Engineer: The target is a DUF4391 domain-containing protein: MTYFELPKSTIVNRFIPKNAFDDFTNSSQKKKFTDTIDKITWLNKLSKDTINLDGNDVKEIQIFEIKLKTKEKIQPLLNIIDKAIPYHIIFIVTFGEETYLSASKKHNHINNENTAVIDWNFISEWQHNTKKKISLNLKESIDFIFTDFCSQISGFQSKNIKEIIQKDSSKTKFKKQIEELEVKIKKEKQFNLKVEMNQKLKELKKEYKELK

The starting binder is a nanobody, numbered sequentially along its chain: QVQLVESGGGSVQAGGSLRLSCAASGNTSSIKIMGWFRQAPGKEREGVAALVIAFGFTYYADSVKGRFTVSLDNAKNTVYLQMNSLKPEDTALYYCAAKEKLSFFERGIFKNFDYWGQGTQVTVSA

Modelled complex:
């Protein structure tokens, strides 16, 4: 049973060797691939030929399953794969009974004919497999499928992928600022400085909530 | 070193079919992409079809899409080019080629091949 219940016409189920991406890695990255990833499987292809929907900016979506040896988010490794392949990819990353989802909006590099440029990463939290909330809505267009998926990951409802990226980027910036300040407060020994930082933290958290 | 040997060329009337074969031998584990090229008299060599071995992704020149199919038999280290609905303009010397460096993009897929076969003639008469 796969994470997404997709039409039989989309099934690929092809094992991808980890060394298939060696040409896109340095020695450190190659070692990280080998040490961290257990198995890569190309599960599904969403294209005009498999689901009879057109794509304009997002012409095809490939579903890859990444089984991990250790539980961690592997975004630097996923970015290597994303830059190497022209099709948009939805990654299902698993460790034991837990899963997180990742996809990146990207475009082809103008000058380098063998790479893409990542515009934004959409990354879910780890979830137990019994709590999966995200589905692929196979309607309208392949662009719609991808944009709707990104909407579900980010929590921002829009049919405009650029608008979702803008809102998700802002949310991410505030979240990072909050986390950095929380670390500083925990390490600060002077009480009056802690009080000032906690006041700033409350203001940041209020702004973060208003972004929704 | 990798050696590539083509076979299956010949003469056929327009609308007919041919199947080309390319047997690879030697250090074939280093090969990531297999491809077919062709060169007609007085013209530059052009890419026809390519296959990324590990993924099974296939690529075709616009002039042959829907008519030609590239495939691989891993057990025999042999790549095939099935050519259907042949036209006189398909007449050319067809080469098998192999590449050690991956590319998944259409702009780069037919560039920088490392190993080449001797070629097999395909002639399509009106």
């Amino acid at each position: 049973m796969t994470y997404f219940e997709l039409p039989k016409s989309t099934i690929v189920n092809r094992f991808i060797p980890k060394n298939a991406f060696d040409d896109f890695t340095n020695s450190s990255q190659k070692k990280k691939f080998t040490d961290t990833i257990d198995k890569i499987t190309w599960l599904n292809k969403l294209s005009k030929d498999t689901i009879n929907l057109d794509g304009n900016d997002v012409k095809e979506i490939q579903i890859f399953e990444i089984k991990l040896k250790t539980k961690e988010k592997i975004q630097p490794l996923l970015n290597i794969i994303d830059k190497a392949i022209p099709y948009h990819i939805i990654f299902i990353v698993t460790f034991g009974e837990e899963t997180y989802l990742s996809a990146s909006k990207k475009h082809n590099h103008i000058n380098n004919e063998n790479t893409a440029v990542i515009d934004w990463n959409f990354i879910s939290e780890w979830q137990h497999n019994t709590k999966k909330k995200i589905s692929l809505n196979l309607k309208e267009s392949i662009d719609f499928i991808f944009t709707d998926f990104c909407s579900q990951i980010s929590g921002f409802q829009s049919k405009n992928i650029k608008e979702i990226i803008q809102k998700d980027s802002s949310k991410t910036k505030f979240k990072k600022q909050i986390e950095e300040l929380e670390v500083k407060i925990k390490k600060e020994k002077q009480f009056n400085l802690k009080v000032e930082m906690n006041q700033k933290l409350k203001e940041l958290k209020k702004e973060y909530k208003e972004l929704k | 070193q990798v050696q590539l040997v083509e076979s299956g060329g010949g003469s056929v009337q327009a609308g007919g079919s041919l199947r080309l074969s390319c047997a690879a031998s030697g250090n074939t584990s280093s090969i990531k992409i297999m491809g077919w090229f062709r060169q007609a008299p007085g013209k530059e060599r052009e890419g026809v079809a390519a296959l990324v071995i590990a993924f099974g992704f296939t690529y075709y020149a616009d002039s042959v899409k829907g008519r030609f199919t590239v495939s691989l038999d891993n057990a025999k280290n042999t790549v095939y080019l099935q050519m259907n609905s042949l036209k006189p303009e398909d007449t050319a010397l067809y080469y098998c080629a192999a590449k050690e460096k991956l590319s998944f993009f259409e702009r780069g897929i037919f560039k920088n091949f490392d190993y080449w076969g001797q070629g097999t003639q395909v002639t399509v008469s009106a």

Analyst: All structures and binding effects here are predicted, not measured.

Engineer: In the binder's CDR3, Leu102 packs against target Phe24 and makes a backbone hydrogen bond to target Asp23. Is L102N bad news for binding?

Analyst: No, it's good news in the prediction, and becomes the baseline. Asparagine keeps both contacts and adds a hydrogen bond to the backbone of target Ala20. Leucine's side chain cannot do that, which probably explains the gain.

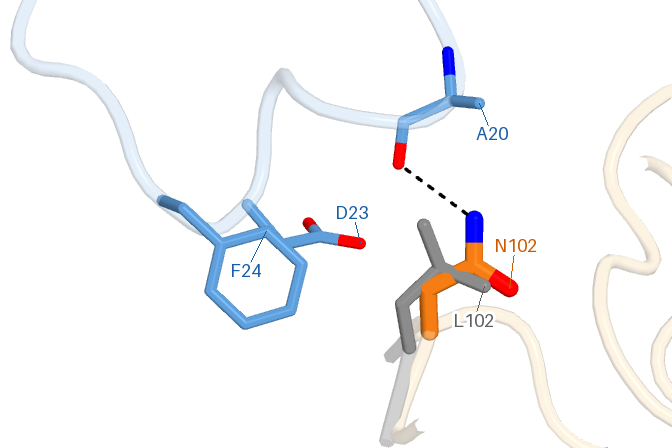
L102N beside target Ala20, Asp23 and Phe24, with the old side chain gray, the new one orange and target residues blue. Here and below, any dashes link polar atoms that lie close in one sampled model; the text follows the consensus of the predictions, so the two can differ.

Engineer: Binder Phe55, in CDR2, touches target Ile16, Phe21, Trp42, Phe64 and Ile85, with a backbone hydrogen bond to Arg14. Binder Phe104, in CDR3, meets target Phe21, Phe24, Ala84 and Ile85. How does F55Y/F104I fare?

Analyst: It is predicted to fare far worse than the baseline, with no reliable pose. An added hydroxyl or a smaller, branched side chain could each upset this hydrophobic patch.

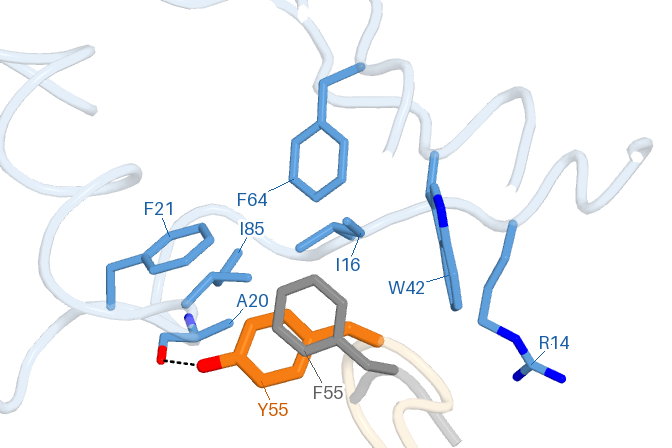
F55Y among target Ile16, Phe21, Trp42 and Phe64.

Engineer: I'm thinking about F55Y/F104W, on that same patch. Worth it?

Analyst: Probably not; predicted binding falls steeply, and the binder's placement is uncertain. Tryptophan may be too bulky, or the tyrosine common to both variants may be responsible.

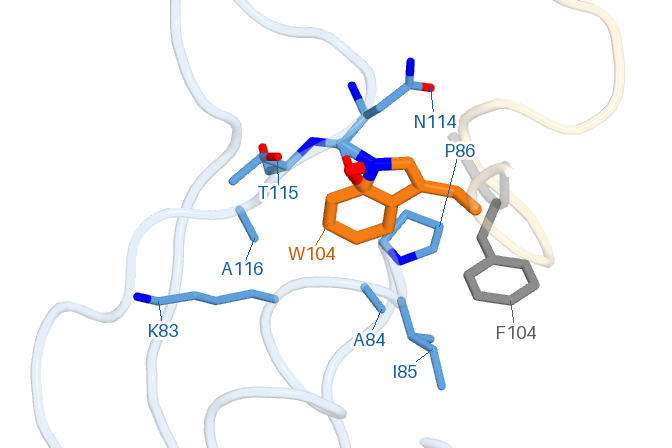
F104W near target Ala84, Ile85 and Pro86.

Engineer: Binder Asn102 contacts target Ala20, Asp23 and Phe24. Is N102D bad news?

Analyst: Yes, very bad news for predicted binding. Aspartate loses the bond to the target's Ala20 backbone and puts a negative charge beside Asp23. Although similar in shape to asparagine, it cannot donate that hydrogen bond and is probably repelled.

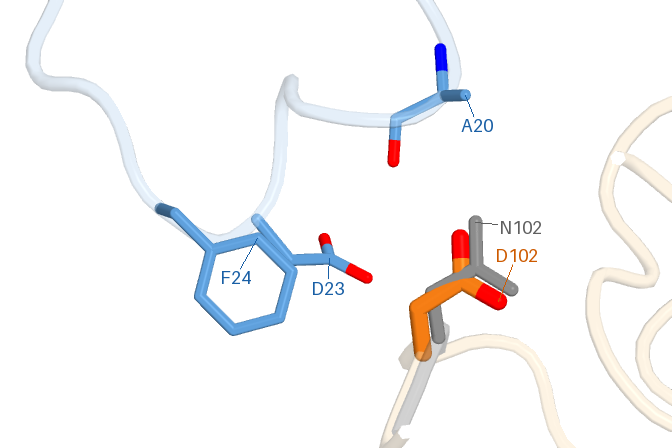
N102D beside target Ala20, Asp23 and Phe24.

Engineer: In CDR3, Lys101 rests against target Asp23, while Phe105 spans target Ala84 to Pro86, Asn108, and Glu113 to Ala116. How does K101R/F105E compare with the baseline?

Analyst: It fares worse in the prediction. Binder Arg101 gains a salt bridge with target Asp23, but Glu105 touches only target Glu113. The lost packing likely outweighs the bridge.

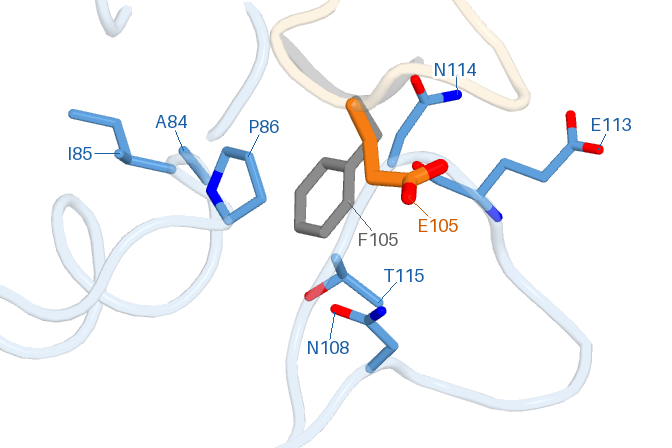
F105E near target Ala84, Pro86 and Glu113.

Engineer: What about N102R/R107Y? Binder Asn102 bonds to target Ala20 and Asp23, and CDR3's Arg107 lies against target Glu113. Worth it?

Analyst: Probably not; binding is predicted to drop sharply. No trustworthy pose emerges, so contacts cannot tell us which mutation is at fault.

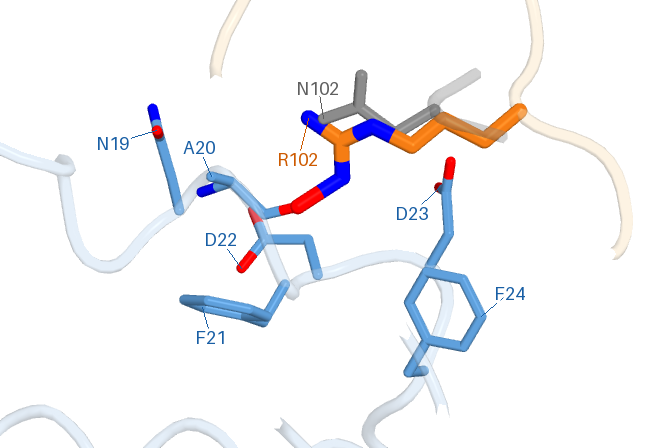
N102R beside target Asn19 through Phe24.

Engineer: Is F105E alone bad news, replacing the ring that lies between target Pro86 and the Glu113 loop?

Analyst: Yes, the predicted loss is large. Again the glutamate reaches only target Glu113, a like charge, and binder Asn102 also slips off target Phe24. The milder loss with K101R/F105E suggests that K101R offers some compensation.

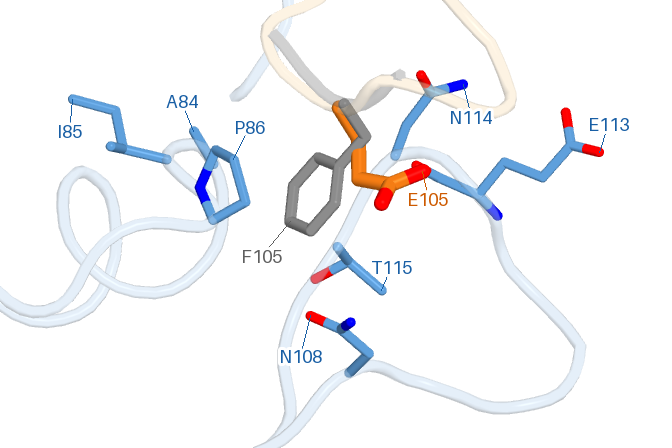
F105E with target Ile85, Pro86, Glu113 and Asn114.

Engineer: CDR2's Phe57 touches target Trp42 and Tyr87, and binder Phe104 sits by target Phe21 and Phe24. How does F57L/F104W fare?

Analyst: Far worse, by prediction, and without a dependable pose. Both variants containing F104W do badly, which hints at crowding, but neither isolates it.

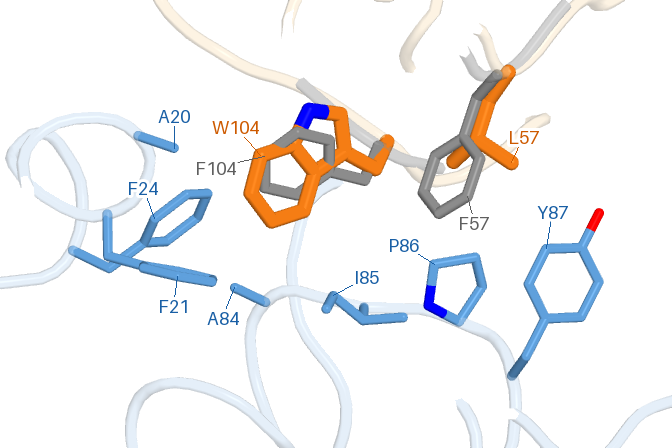
F57L/F104W near target Phe21, Phe24, Ile85 and Tyr87.

Engineer: CDR3's Gly108 only grazes target Glu113 and Asn114. Is G108P worth it?

Analyst: Probably not; expected binding falls a long way, and the pose is unresolved. Proline restricts the backbone, so the loop may need a shape that glycine permits.

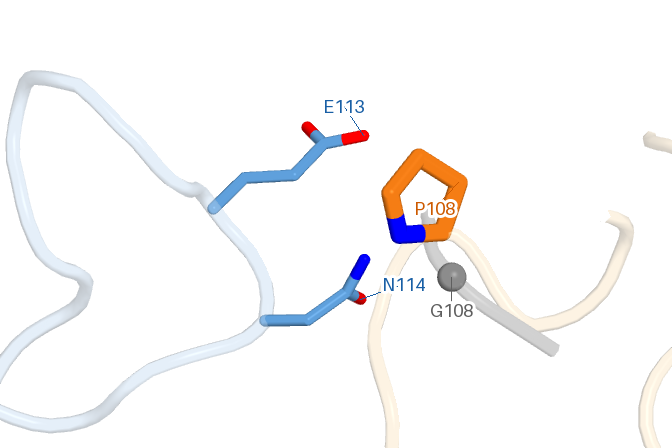
G108P beside target Glu113 and Asn114.

Engineer: Binder Phe55 occupies the hydrophobic patch, and CDR3's Ser103 hydrogen-bonds to target Asn114. Is F55K/S103T bad news?

Analyst: Yes, predicted binding is far weaker, with no convincing placement. Burying lysine's charge among hydrophobic residues is a plausible cause, though threonine may contribute.

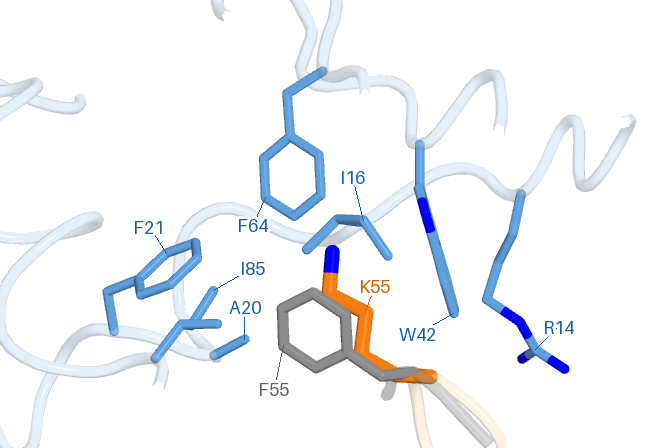
F55K laid onto the baseline's pose, among target Ile16, Trp42 and Phe64.

Engineer: How does F55M/S103Q fare, replacing the same ring on the patch and the same serine at target Asn114?

Analyst: It is predicted to fare better, and both mutations join L102N in the baseline. Binder Met55 keeps target Ile16, Trp42, Phe64 and Ile85, though it gives up Phe21 and the Arg14 bond, and some packing elsewhere goes. Binder Gln103 both bonds to and packs against target Asn114. Methionine's flexible hydrophobic chain or glutamine's reach could account for the gain.

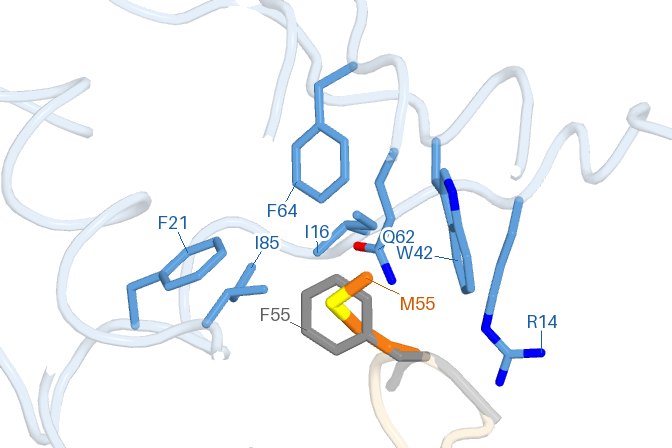
F55M among target Ile16, Trp42, Phe64 and Ile85.

Engineer: I'm thinking about A54V in CDR2, where alanine makes a backbone hydrogen bond to target Arg14. Worth it?

Analyst: Not for binding; little change is expected, so the baseline stays. Valine keeps the bond and reaches target Pro17 and Ala20, but binder Ile53 loses its bond to target Arg14, and Met55 loses target Ile85. These seem to cancel.

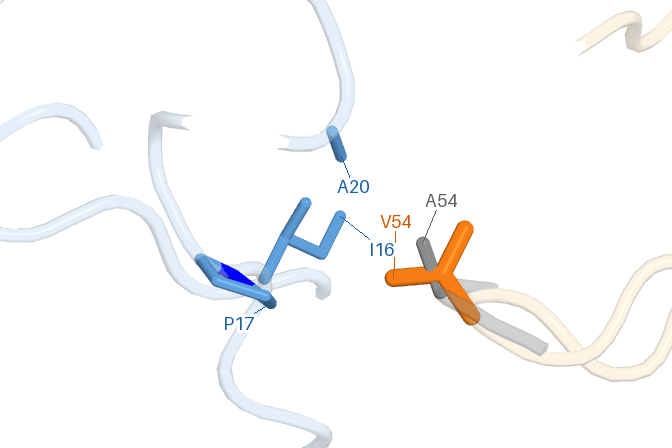
A54V near target Ile16, Pro17 and Ala20.

Engineer: Binder Arg107 now forms a salt bridge with target Glu113. Is R107E bad news?

Analyst: Yes, modelled binding weakens. Glutamate faces a like charge, and binder Lys111 also loses its bridge to target Glu113. Trading attraction for repulsion is the likely cause.

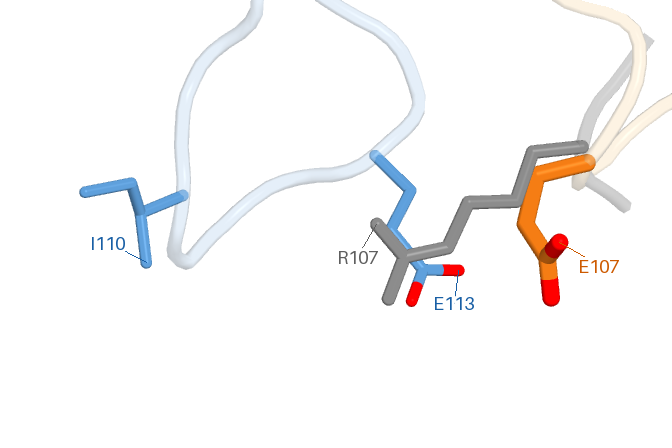
R107E beside target Ile110 and Glu113.

Engineer: In CDR2, Gly56 just brushes target Arg14, and Tyr59 skims target Pro86 and Tyr87. How does G56S/Y59D compare?

Analyst: It fares far worse in the prediction, with no clear pose. Such light contacts don't explain that; the loop's own shape may suffer.

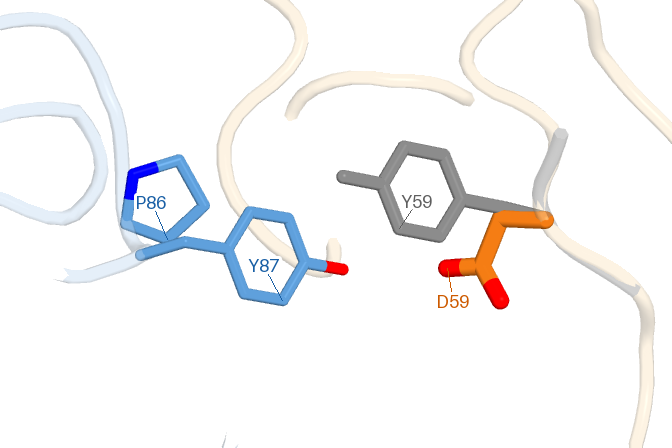
Y59D laid onto the baseline's pose, near target Pro86 and Tyr87.

Engineer: Binder Phe105 still covers target Ala84 to Pro86 and Glu113 to Ala116. Is F105R worth it?

Analyst: Probably, yes. A gain in binding is predicted, and it enters the baseline. Arginine keeps packing against target Pro86, Asn114 and Thr115 and hydrogen-bonds to the backbone of Lys83. Elsewhere, binder Lys32 picks up target Asn19, while binder Lys111 loses its salt bridge. A long chain ending in a hydrogen-bond donor apparently makes up for the ring, as glutamate does not.

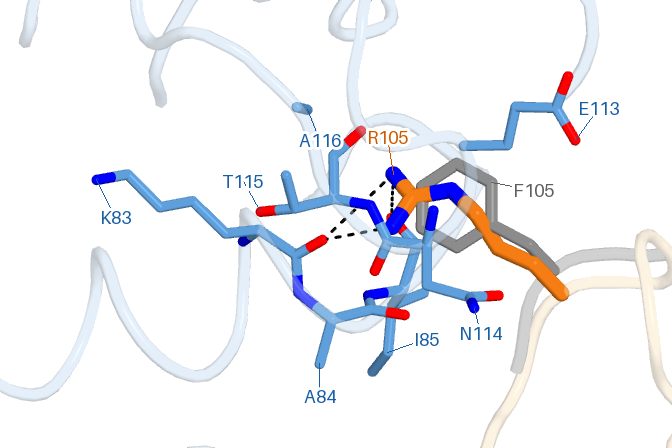
F105R near target Lys83, Asn114 and Thr115.

Engineer: Binder Met55 nestles against target Ile16, Trp42, Phe64 and Ile85. Is M55N bad news?

Analyst: Yes, binding is predicted to fall. Only the contact with target Trp42 survives, so asparagine is probably too short and polar for the patch.

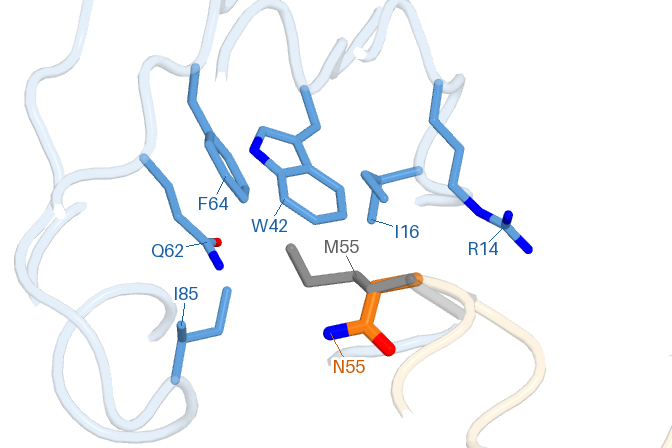
M55N among target Ile16, Trp42, Phe64 and Ile85.

Engineer: Binder Tyr59 hardly reaches target Pro86, while Arg107 pairs with target Glu113. How does Y59H/R107Y fare?

Analyst: Far worse, as modelled. Histidine makes no lasting target contact, tyrosine touches target Glu113 without a salt bridge, and binder Met55 loses target Ile85. The missing charge probably matters, but Y59H may share the blame.

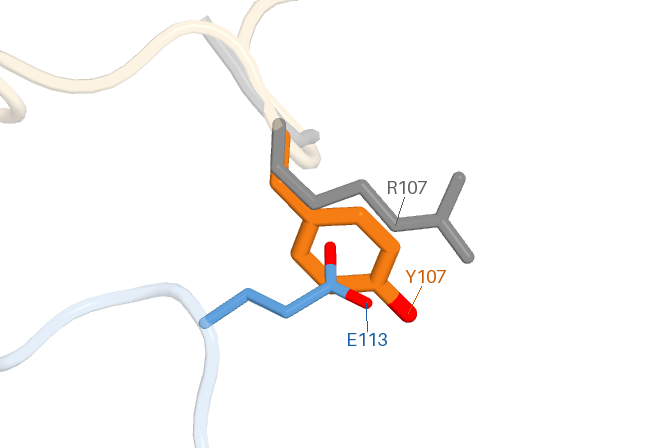
R107Y beside target Glu113.

Engineer: CDR2's Ile53 makes a backbone hydrogen bond to target Arg14, and binder Arg105 bonds to target Lys83. Is I53P/R105Y worth it?

Analyst: Probably not; predicted binding declines. Both bonds persist, and tyrosine even adds one to the backbone of target Ala116, plus packing against Ala84 and Ile85. The contacts don't explain this loss.

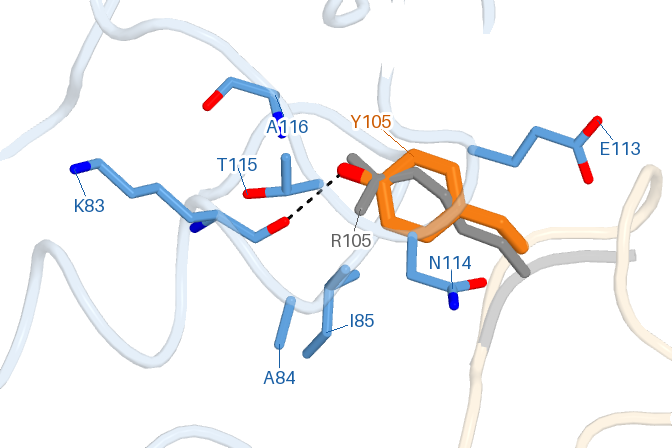
R105Y near target Lys83, Ala84, Ile85 and Ala116.

Engineer: Which design comes out best overall?

Analyst: F55M/L102N/S103Q/F105R, which is predicted to bind far better than the start, with a confidently modelled interface: QVQLVESGGGSVQAGGSLRLSCAASGNTSSIKIMGWFRQAPGKEREGVAALVIAMGFTYYADSVKGRFTVSLDNAKNTVYLQMNSLKPEDTALYYCAAKEKNQFRERGIFKNFDYWGQGTQVTVSA

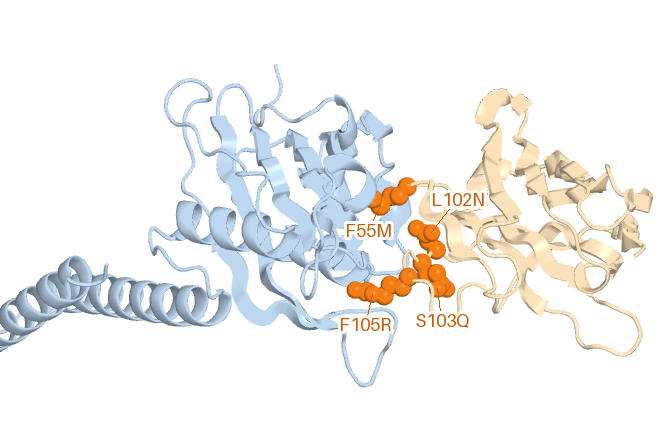
The final complex, with the target pale blue, the binder pale orange and the side chains changed from the start as orange spheres.

Engineer: What does this target want from a binder?

Analyst: The predictions favor a hydrophobic center, with binder Met55, Phe57 and Phe104 covering the target surface around Phe21, Trp42, Phe64 and Ile85. Around it, they favor hydrogen bonds from binder Asn102 and Arg105 to the target backbone at Ala20 and Lys83, and a positive Arg107 facing target Glu113. The best design also retains the backbone bond between binder Ile53 and target Arg14, while its Gln103 is supported only together with Met55.

They argue against acidic side chains at binder positions 102, 105 and 107, near target Asp23 and Glu113, against a short polar residue at 55, and against proline at 108. Binder Gly56, Phe57, Tyr59 and Phe104 look safest left alone, though that evidence comes only from paired mutations.